One arginine stands out on this face of PlcR, the phospholipase C accessory protein from Burkholderia, hemmed in by proline and tyrosine rings from the starting minibinder. It belongs to a largely helical site where other arginines and several acidic residues surround patches of leucine, isoleucine and valine. Every structure and outcome here is computed, and no affinity has been measured.

The target sequence: MTNPAAASPVNFRAQLDGYAHERDALNVADRQARARSLLAQLRADADAGKLDPREASGLADLLLQDAEPDAGARQAAGDALRDHLRDLAMGERPASPARERQDADYVAQSRKIIDEVVRTVPDREQQRVALDSRLAELRRQIYGTDAPVTHGG

The starting binder: MSPEEDYKELKEELKRKIRLLEKAIEKSEKKHGPNSNKTKSLKVKLIRYKAVAKAGPTDEGYWEMKQIKAEL

Computed backbone of the complex, before any changes:
């Protein structure tokens, strides 16, 4: 789930989950600051290939409601971020037949690993730790040392 | 069951829960007001569910859908 090479001490998904749980207790300024921090992390993860740019675009739209209450600022920030994420998505090449087979194999095996971890590990945070380790190993097995850093791989 | 069929079923369940959550938000807005802590908490939960629905067939998306399916 998370990439240990990320600069943040806590991965984006954990930060988003924390925000979702704490949001109602935060005042407007703190909520704004947390949403802005999440948006910065979202962009960093998309740049690093840790977050699919198309997924990032949807998450950004949702976070901007808290980060930029002013409609004009929200539109400007949203347009700039969407343009950036679009450029990242457009840089991807079409998959080859060999890569398509690798991707299909990865999807089948990763889902089995996720199902097993969810069934056998009760704590959500420990699930995330186990998945990070096991999915990284699976990526090495299927793709070698050039494993993709996106959510699909 | 094939991975595609399992994912499809999870996504349909997620879509159903999103619709139920949208209805719950409407009821909470009428009962508690649109800016109540109850209503805002439901809206943040909706953000999470919609983000998972938009993730597509990623590892994170699949794992999150399994978590959401297990929630009451």
């Amino acid at each position: 789930m998370t990439n240990p090479a990320a600069a943040s001490p806590v991965n984006f998904r954990a930060q988003l989950d924390g925000y979702a749980h704490e949001r109602d207790a935060l005042n407007v300024a703190d909520r704004q600051a947390r949403a802005r921090s999440l948006l910065a992390q979202l962009r960093a993860d998309a740049d690093a290939g840790k977050l699919d740019p198309r997924e990032a675009s949807g998450l950004a739209d949702l976070l901007l409601q808290d980060a930029e209450p002013d409609a004009g600022a929200r539109q400007a920030a949203g347009d700039a971020l969407r343009d950036h994420l679009r450029d990242l998505a457009m840089g991807e090449r079409p998959a080859s037949p060999a890569r398509e087979r690798q991707d299909a194999d990865y999807v089948a095996q990763s889902r089995k690993i996720i199902d097993e971890v969810v069934r056998t590990v009760p704590d959500r945070e420990q699930q995330r730790v186990a998945l990070d380790s096991r999915l990284a190993e699976l990526r090495r097995q299927i793709y070698g040392t050039d494993a993709p850093v996106t959510h699909g791989g | 069951m094939s991975p595609e069929e399992d994912y499809k079923e999870l996504k349909e369940e997620l879509k159903r829960k999103i619709r139920l959550l949208e209805k719950a938000i409407e009821k909470s807005e009428k009962k508690h007001g649109p800016n109540s802590n109850k209503t805002k908490s439901l809206k943040v939960k909706l953000i999470r569910y919609k983000a998972v629905a938009k993730a597509g067939p990623t590892d994170e998306g699949y794992w999150e859908m399994k978590q959401i399916k297990a929630e009451l």

Each round makes substitutions in the parent, meaning the best binder so far.

Round 1 makes p.Val44Tyr in helix 2, where the valine rests against target Ala20. Carrying it, the binder is predicted to bind worse than the parent. The variant cannot be placed reliably, so its contacts are unknown, but a spot that fits valine may be too tight for a tyrosine ring.

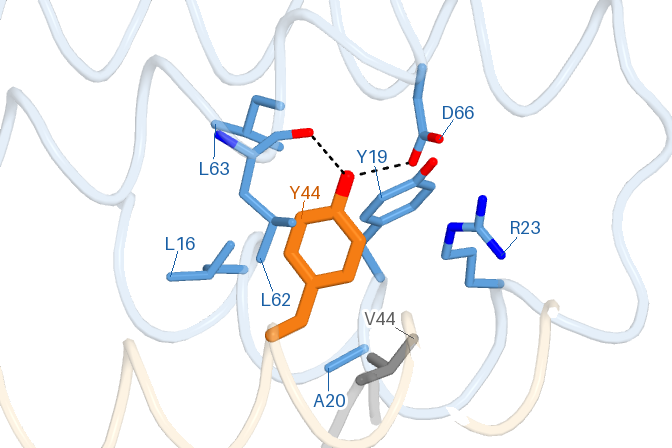
p.Val44Tyr near target Tyr19, Ala20 and Arg23, with the old side chain gray, the new one orange and target residues blue. Dashes in these pictures mark polar contacts in a single prediction; only those that persist from model to model count as bonds in the text.

Round 2 combines p.Arg48Leu/p.Asp59Tyr/p.Glu60Arg. Arg48 lies near the like charge of target Arg124, Asp59 hydrogen-bonds to target Tyr106 and Ser110, and Glu60 forms salt bridges with target Arg13 and Arg128. This binder is expected to attach far less firmly. No dependable pose emerges. Putting a positive charge between arginines is a plausible cause, though the other substitutions may share the blame.

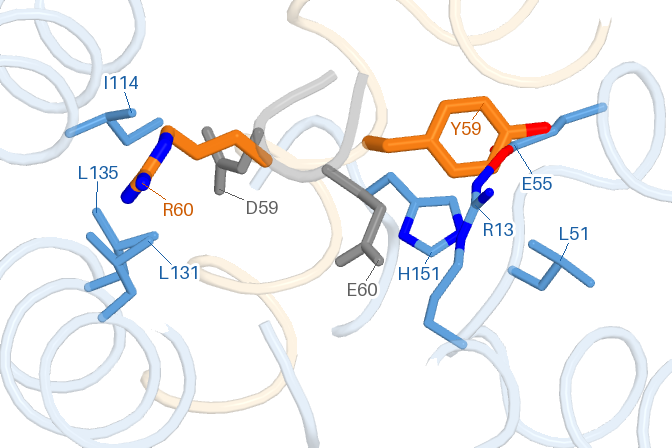
p.Asp59Tyr/p.Glu60Arg overlaid on the parent's pose, near target Arg13, Glu55 and Leu135.

Round 3 brings p.Glu4Leu/p.Ile47Val. Glu4 in helix 1 grazes target Arg111, while Ile47 in helix 2 leans on target Leu62. In the prediction, the variant performs worse than the parent. Its placement is uncertain, but the shorter valine may give up hydrophobic contact with that leucine.

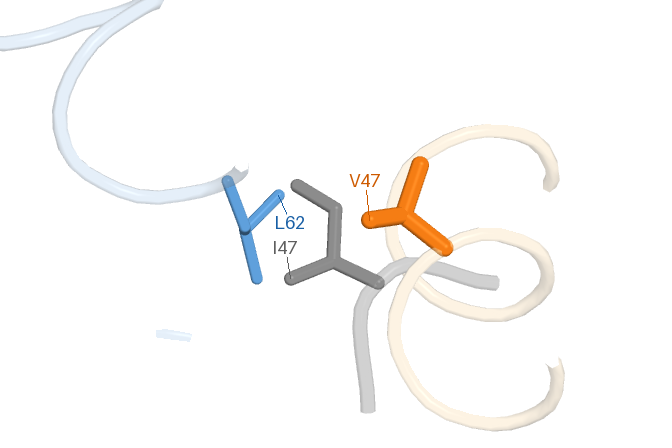
p.Ile47Val beside target Leu62.

Round 4 tries p.Lys50Phe/p.Glu64Leu. Lys50 just reaches target Leu62, and Glu64 in helix 3 pairs with target Arg124 while sitting near the like-charged target Asp17. The computed verdict is a probable impairment, and a large one. With no trustworthy pose, I can only suggest that losing the salt bridge outweighs any relief from repulsion.

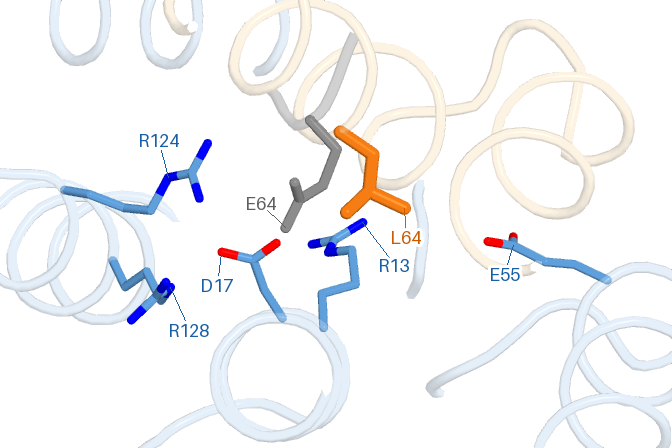
p.Glu64Leu among target Arg13, Asp17 and Arg124.

Round 5 introduces p.Ala51Val/p.Asp59Glu/p.Glu60Leu. Ala51 sits against target Leu59, and the two acids make their hydrogen bonds and salt bridges from the start of helix 3. Once these substitutions are in, predicted affinity is much lower. The geometry is unresolved. Leucine cannot pair with arginine, and a longer acid might overshoot target Tyr106, but these effects cannot be separated.

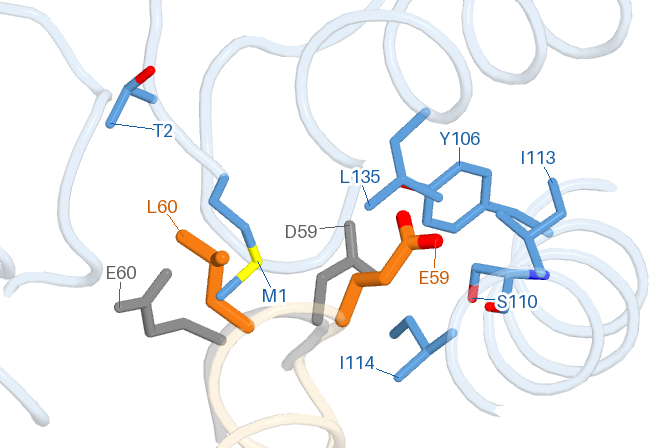
p.Asp59Glu/p.Glu60Leu overlaid on the parent's pose, near target Tyr106, Ser110 and Leu135.

Round 6 makes p.Ala55Lys alone, at the end of helix 2, where the alanine touches target Glu55. The binder's modelled hold is far weaker. No convincing complex forms to show the salt bridge one might expect. Perhaps the surfaces approach too closely for a long side chain.

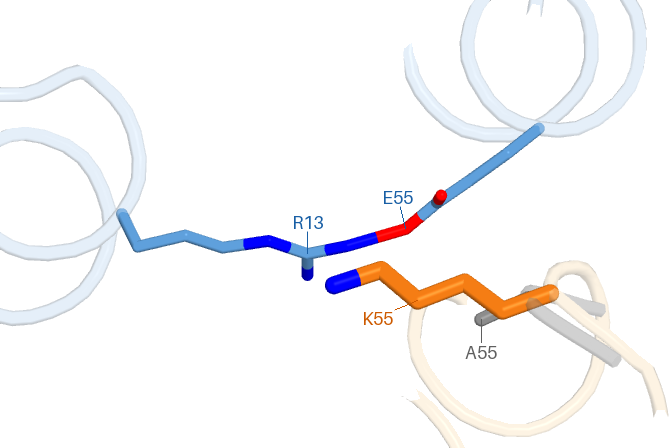
p.Ala55Lys overlaid on the parent's pose, near target Arg13 and Glu55.

Round 7 tests p.Tyr62Glu. This helix 3 tyrosine lies across target Arg111, Ile114 and Asp115, hydrogen-bonding to the aspartate. With glutamate there, the binder is predicted to bind far worse than the parent. Its new contacts cannot be trusted, but it probably suffers from trading a broad packing surface for a charge beside an isoleucine and another acid.

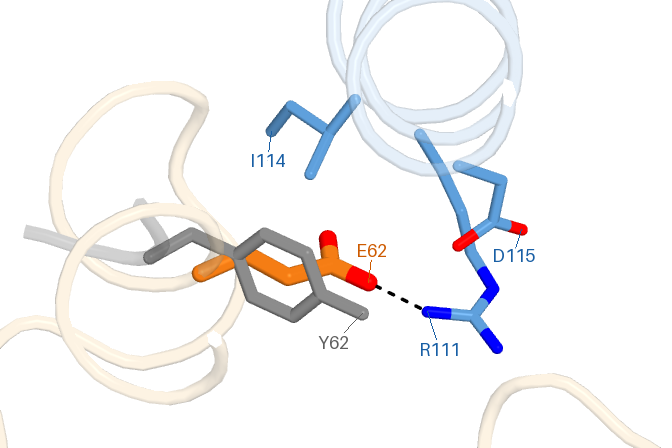
p.Tyr62Glu beside target Arg111, Ile114 and Asp115.

Round 8 pairs p.Thr58Asn/p.Trp63Phe. Thr58, in a loop, brushes target His151 and Gly152. Trp63 nestles among target Ile114, Arg124, Gln127, Arg128 and Leu131, with a hydrogen bond to the glutamine. The binder is expected to attach less firmly. It has no settled pose. Phenylalanine may fit this spot poorly while forfeiting the hydrogen bond, or the loop change may be responsible.

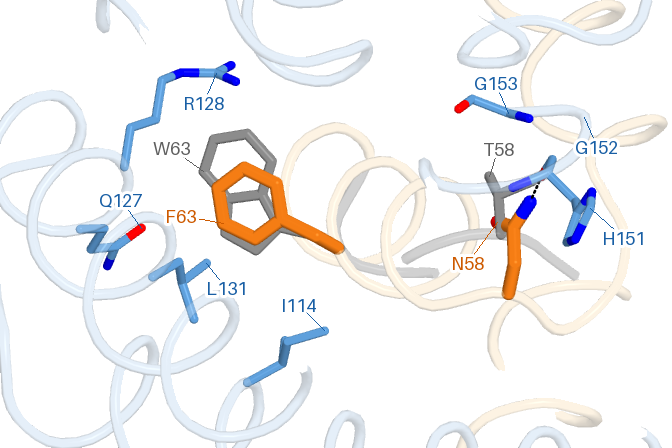
p.Thr58Asn/p.Trp63Phe near target Ile114, Gln127, Leu131 and His151.

Round 9 makes p.Asp59Ser/p.Glu60Leu, replacing the acids that engage target Tyr106, Ser110, Arg13 and Arg128. By computation, the variant performs worse than the parent. Its position is again unclear, though removing negative charge opposite arginines would plausibly reduce attraction.

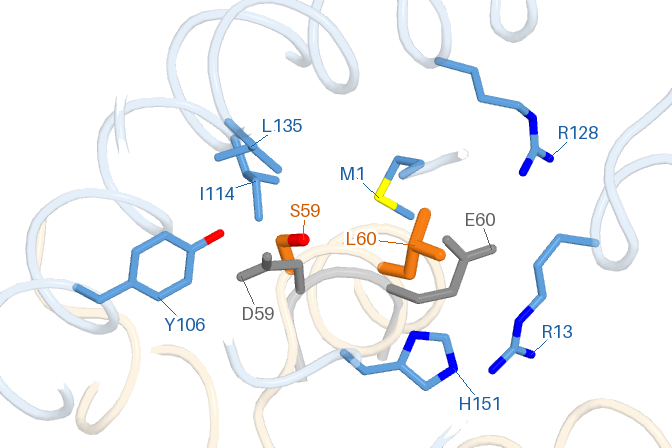
p.Asp59Ser/p.Glu60Leu overlaid on the parent's pose, near target Arg13, Tyr106 and Arg128.

Round 10 tries p.Glu4Tyr/p.Lys40Arg at the rim, where Glu4 skims target Arg111 and Lys40 skims target Arg23. The prediction is a probable impairment. There is no reliable pose, and such faint original contacts do not explain the loss.

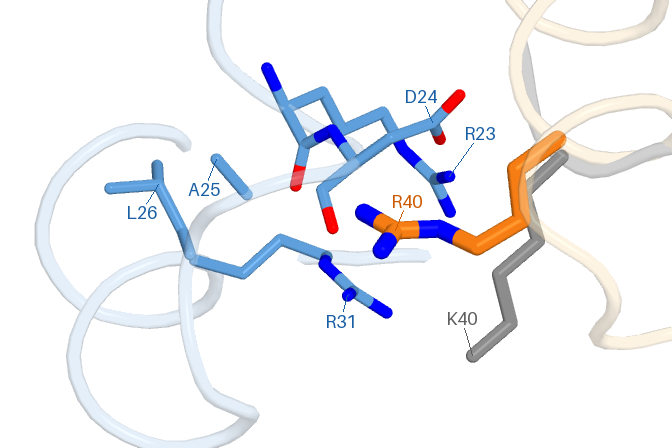
p.Lys40Arg overlaid on the parent's pose, near target Arg23 and Asp24.

Round 11 combines p.Arg48Glu/p.Tyr62Met, reversing the charge near target Arg124 and replacing the ring that covers target Arg111 and Ile114. With both in the sequence, computed affinity is much lower. The variant cannot be located with confidence. The reversal looks sensible on paper, but target Asp17 is also nearby, and flexible methionine may be a poor stand-in for a ring.

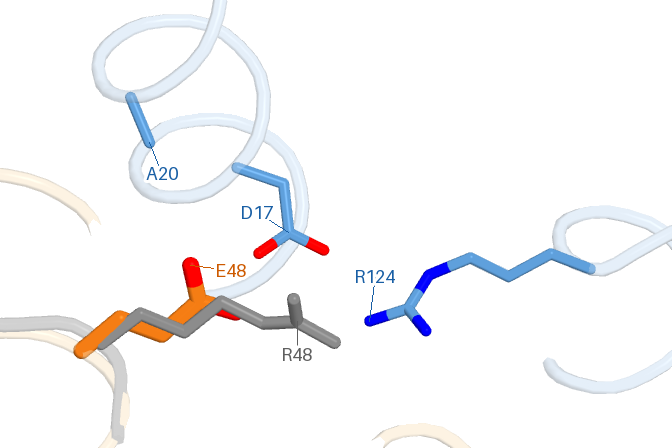
p.Arg48Glu overlaid on the parent's pose, near target Asp17, Ala20 and Arg124.

Round 12 brings p.Lys50Ala/p.Tyr62Phe. Lys50 has its glancing contact with target Leu62, and Tyr62 its hydrogen bond to target Asp115. In this variant the predicted hold is far weaker. No clear arrangement emerges, so the cost could come from the missing hydroxyl, the shortened lysine or both.

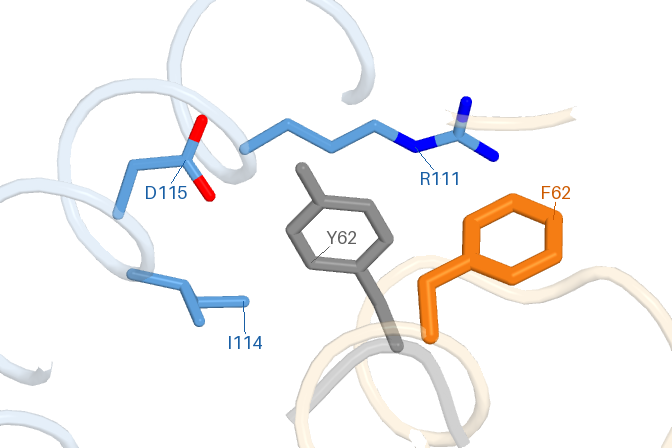
p.Tyr62Phe overlaid on the parent's pose, near target Arg111, Ile114 and Asp115.

Round 13 makes p.Arg48Lys/p.Glu60Met/p.Lys66Gly. Arg48 neighbours target Arg124, Glu60 bridges target Arg13 and Arg128, and Lys66 pairs with target Asp115. Carrying these, the binder is modelled to bind far worse than the parent. The pose is doubtful, but neither methionine nor glycine can keep those salt bridges, and glycine may also loosen helix 3.

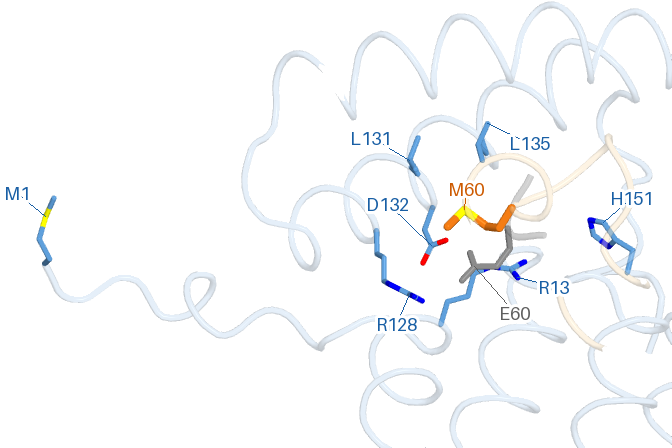
p.Glu60Met near target Arg13, Arg128 and Leu131.

Round 14 introduces p.Ala55Tyr/p.Pro57Ile/p.Glu60Ala. Ala55 meets target Glu55, the loop residue Pro57 lightly touches target Arg111, and Glu60 pairs with the target arginines. The binder is expected to attach less firmly. Without a credible pose, crowding, a slacker loop and lost charge pairing all remain candidates. The starting design is still the parent.

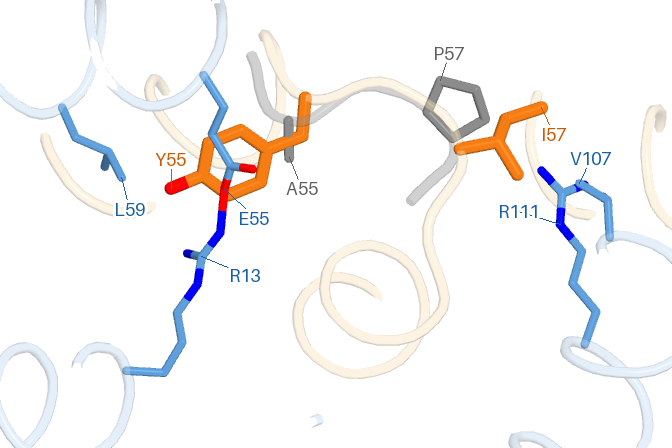
p.Ala55Tyr/p.Pro57Ile overlaid on the parent's pose, near target Glu55, Leu59 and Arg111.

Round 15 tests p.Ile47Phe, at the helix 2 residue that leans on target Leu62. In the prediction, the variant performs better and becomes the parent. The ring keeps that contact and reaches target Leu16, Tyr19, Ala20 and Arg23. Elsewhere, binder Pro3 gains contact with target Val107, while binder Ala51 eases off target Leu59. Since this substitution comes alone, it earns the credit. Phenylalanine probably fills a largely hydrophobic hollow between target helices that isoleucine only borders.

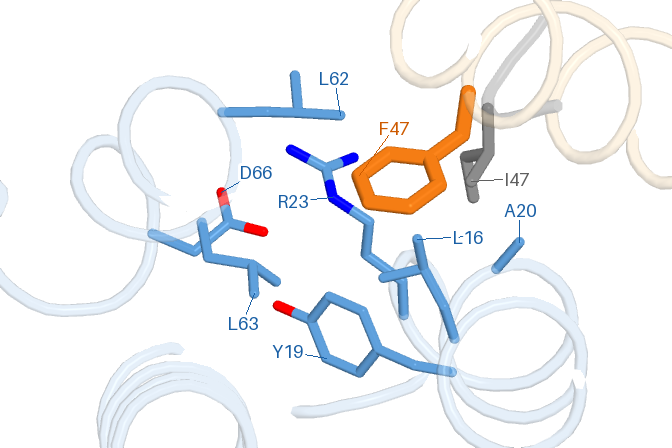
p.Ile47Phe among target Leu16, Tyr19, Ala20, Arg23 and Leu62, with the old binder overlaid on the new pose.

Round 16 tries p.Val52Ile/p.Gly61Ser, in helices 2 and 3, where neither residue has a steady target contact. The computed verdict is a probable improvement, and both are carried forward. Each new side chain only grazes target Arg13. However, binder Glu64 switches its salt bridge from target Arg124 to Arg13, and binder Arg48 no longer sits by target Arg124. The gain may come from this rearrangement of charges, or from a steadier helix without glycine, and neither substitution can claim it alone.

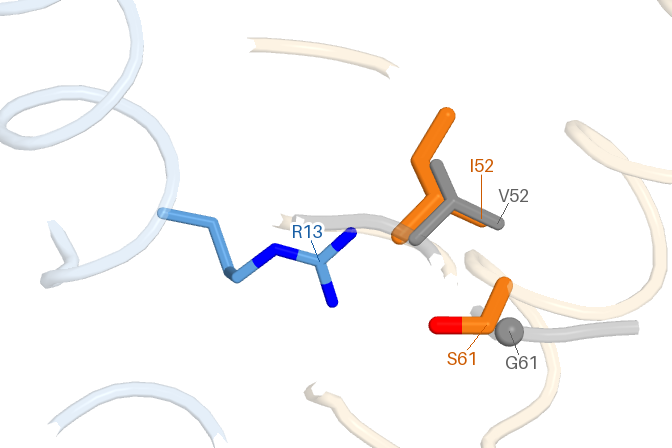
p.Val52Ile/p.Gly61Ser beside target Arg13.

Round 17 pairs p.Lys40Glu/p.Tyr62Arg. Lys40 now brushes target Asp24, and Tyr62 still covers target Arg111, Ile114 and Asp115. Once these are in, predicted affinity is much lower. The complex is poorly defined, but each substitution could put like charges together, glutamate by the aspartate at the rim and arginine by target Arg111.

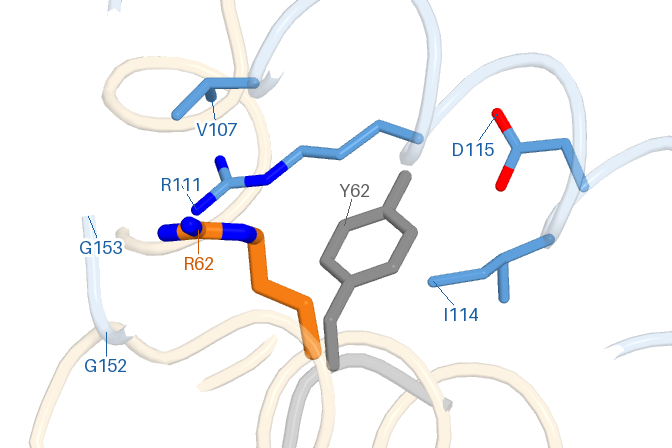
p.Tyr62Arg overlaid on the parent's pose, near target Arg111, Ile114 and Asp115.

Round 18 makes p.Pro3Val/p.Ala51Glu. Pro3 rests on target Val107 and Arg111, with a backbone hydrogen bond to the latter, while Ala51 is just within reach of target Leu16, Leu59 and Leu62. The modelled hold is far weaker. No pose is secure, but burying a carboxylate among leucines would be costly, and losing proline could disturb the start of helix 1.

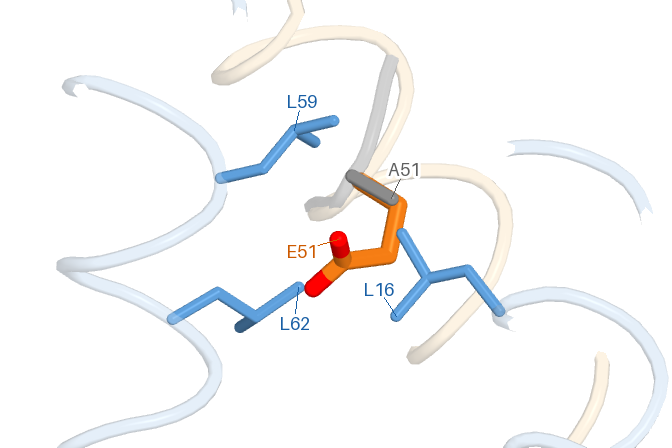
p.Ala51Glu overlaid on the parent's pose, near target Leu16, Leu59 and Leu62.

Round 19 combines p.Lys8Glu/p.Tyr62Phe/p.Trp63Ile. Lys8 has no steady target contact. Tyr62 and Trp63 both press on target Ile114 and hydrogen-bond to target Asp115 and Gln127, respectively. Carrying all three, the binder is predicted to bind better than the parent, and they are kept.

Glu8 stays clear of the target. Both hydrogen bonds go, leaving Phe62 on target Arg111 and Ile114, and Ile63 on target Ile114 and Leu131. Binder Lys66 now lies against target Ile114 and Asp115, and binder Gln67 against target Val118, although binder Asp59 leaves target Leu135. A smaller residue at 63 may let helix 3 settle closer, but no variant isolates this. Since p.Tyr62Phe also appears in round 12's large loss, its effect either depends on context or is outweighed by its companions.

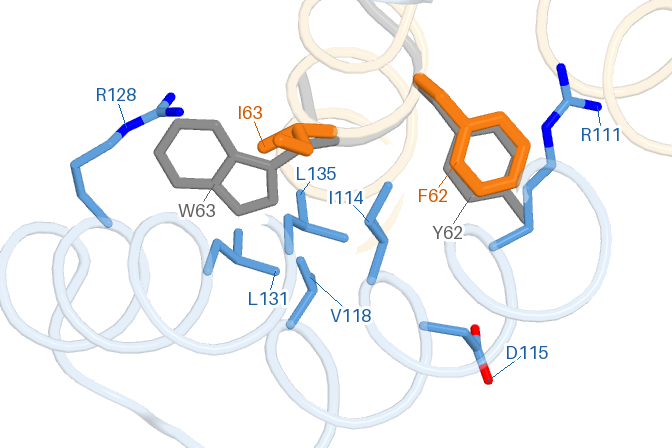
p.Tyr62Phe/p.Trp63Ile near target Arg111, Ile114, Val118 and Leu131.

The round 19 design is the best overall, with a confidently modelled interface and far better predicted binding than the start. It carries p.Lys8Glu/p.Ile47Phe/p.Val52Ile/p.Gly61Ser/p.Tyr62Phe/p.Trp63Ile.

Its sequence: MSPEEDYEELKEELKRKIRLLEKAIEKSEKKHGPNSNKTKSLKVKLFRYKAIAKAGPTDESFIEMKQIKAEL

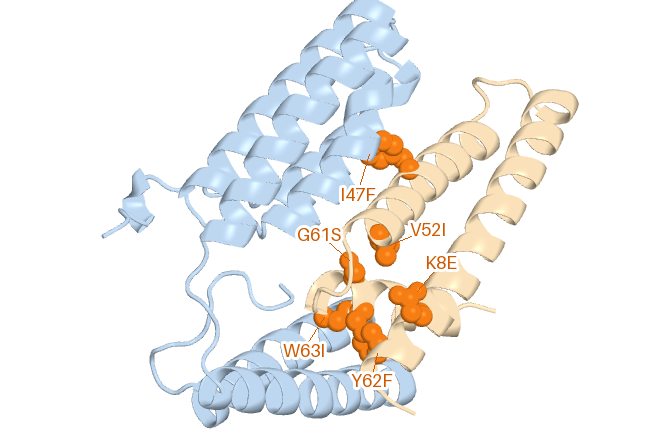
The whole final complex, with the target pale blue, the binder pale orange and side chains that differ from the start as orange spheres.

For this target, the predictions favor a binder that covers two hydrophobic patches. Helix 2 serves the one around target Leu16, Tyr19, Ala20 and Leu62, where phenylalanine at binder position 47 is the only gain traced to a single substitution. Its neighbours along that face, Val44, Ala51 and Ala55, seem best kept small. Helix 3 serves the patch around target Ile114 and Leu131, with an aromatic ring at 62 and, in the best combination, isoleucine at 63. Binder Ile52 and Ser61 help as a pair, perhaps indirectly.

Around these patches, the predictions favor matched polar partners. In the best design, binder Asp59 hydrogen-bonds to target Tyr106, and binder Glu60, Glu64 and Glu71 pair with target Arg128, Arg13 and Arg124, respectively. Binder Arg48, Lys54 and Lys66 likewise meet target Asp17, Asp61 and Asp115, while binder Pro3 ties helix 1 to target Val107 and Arg111. On the binder, the predictions argue against bulk at 44 or 55, a charged residue at 62 and probably an acid at 51. They also favor keeping Glu60, since every variant lacking it fares worse, though always in company with other substitutions.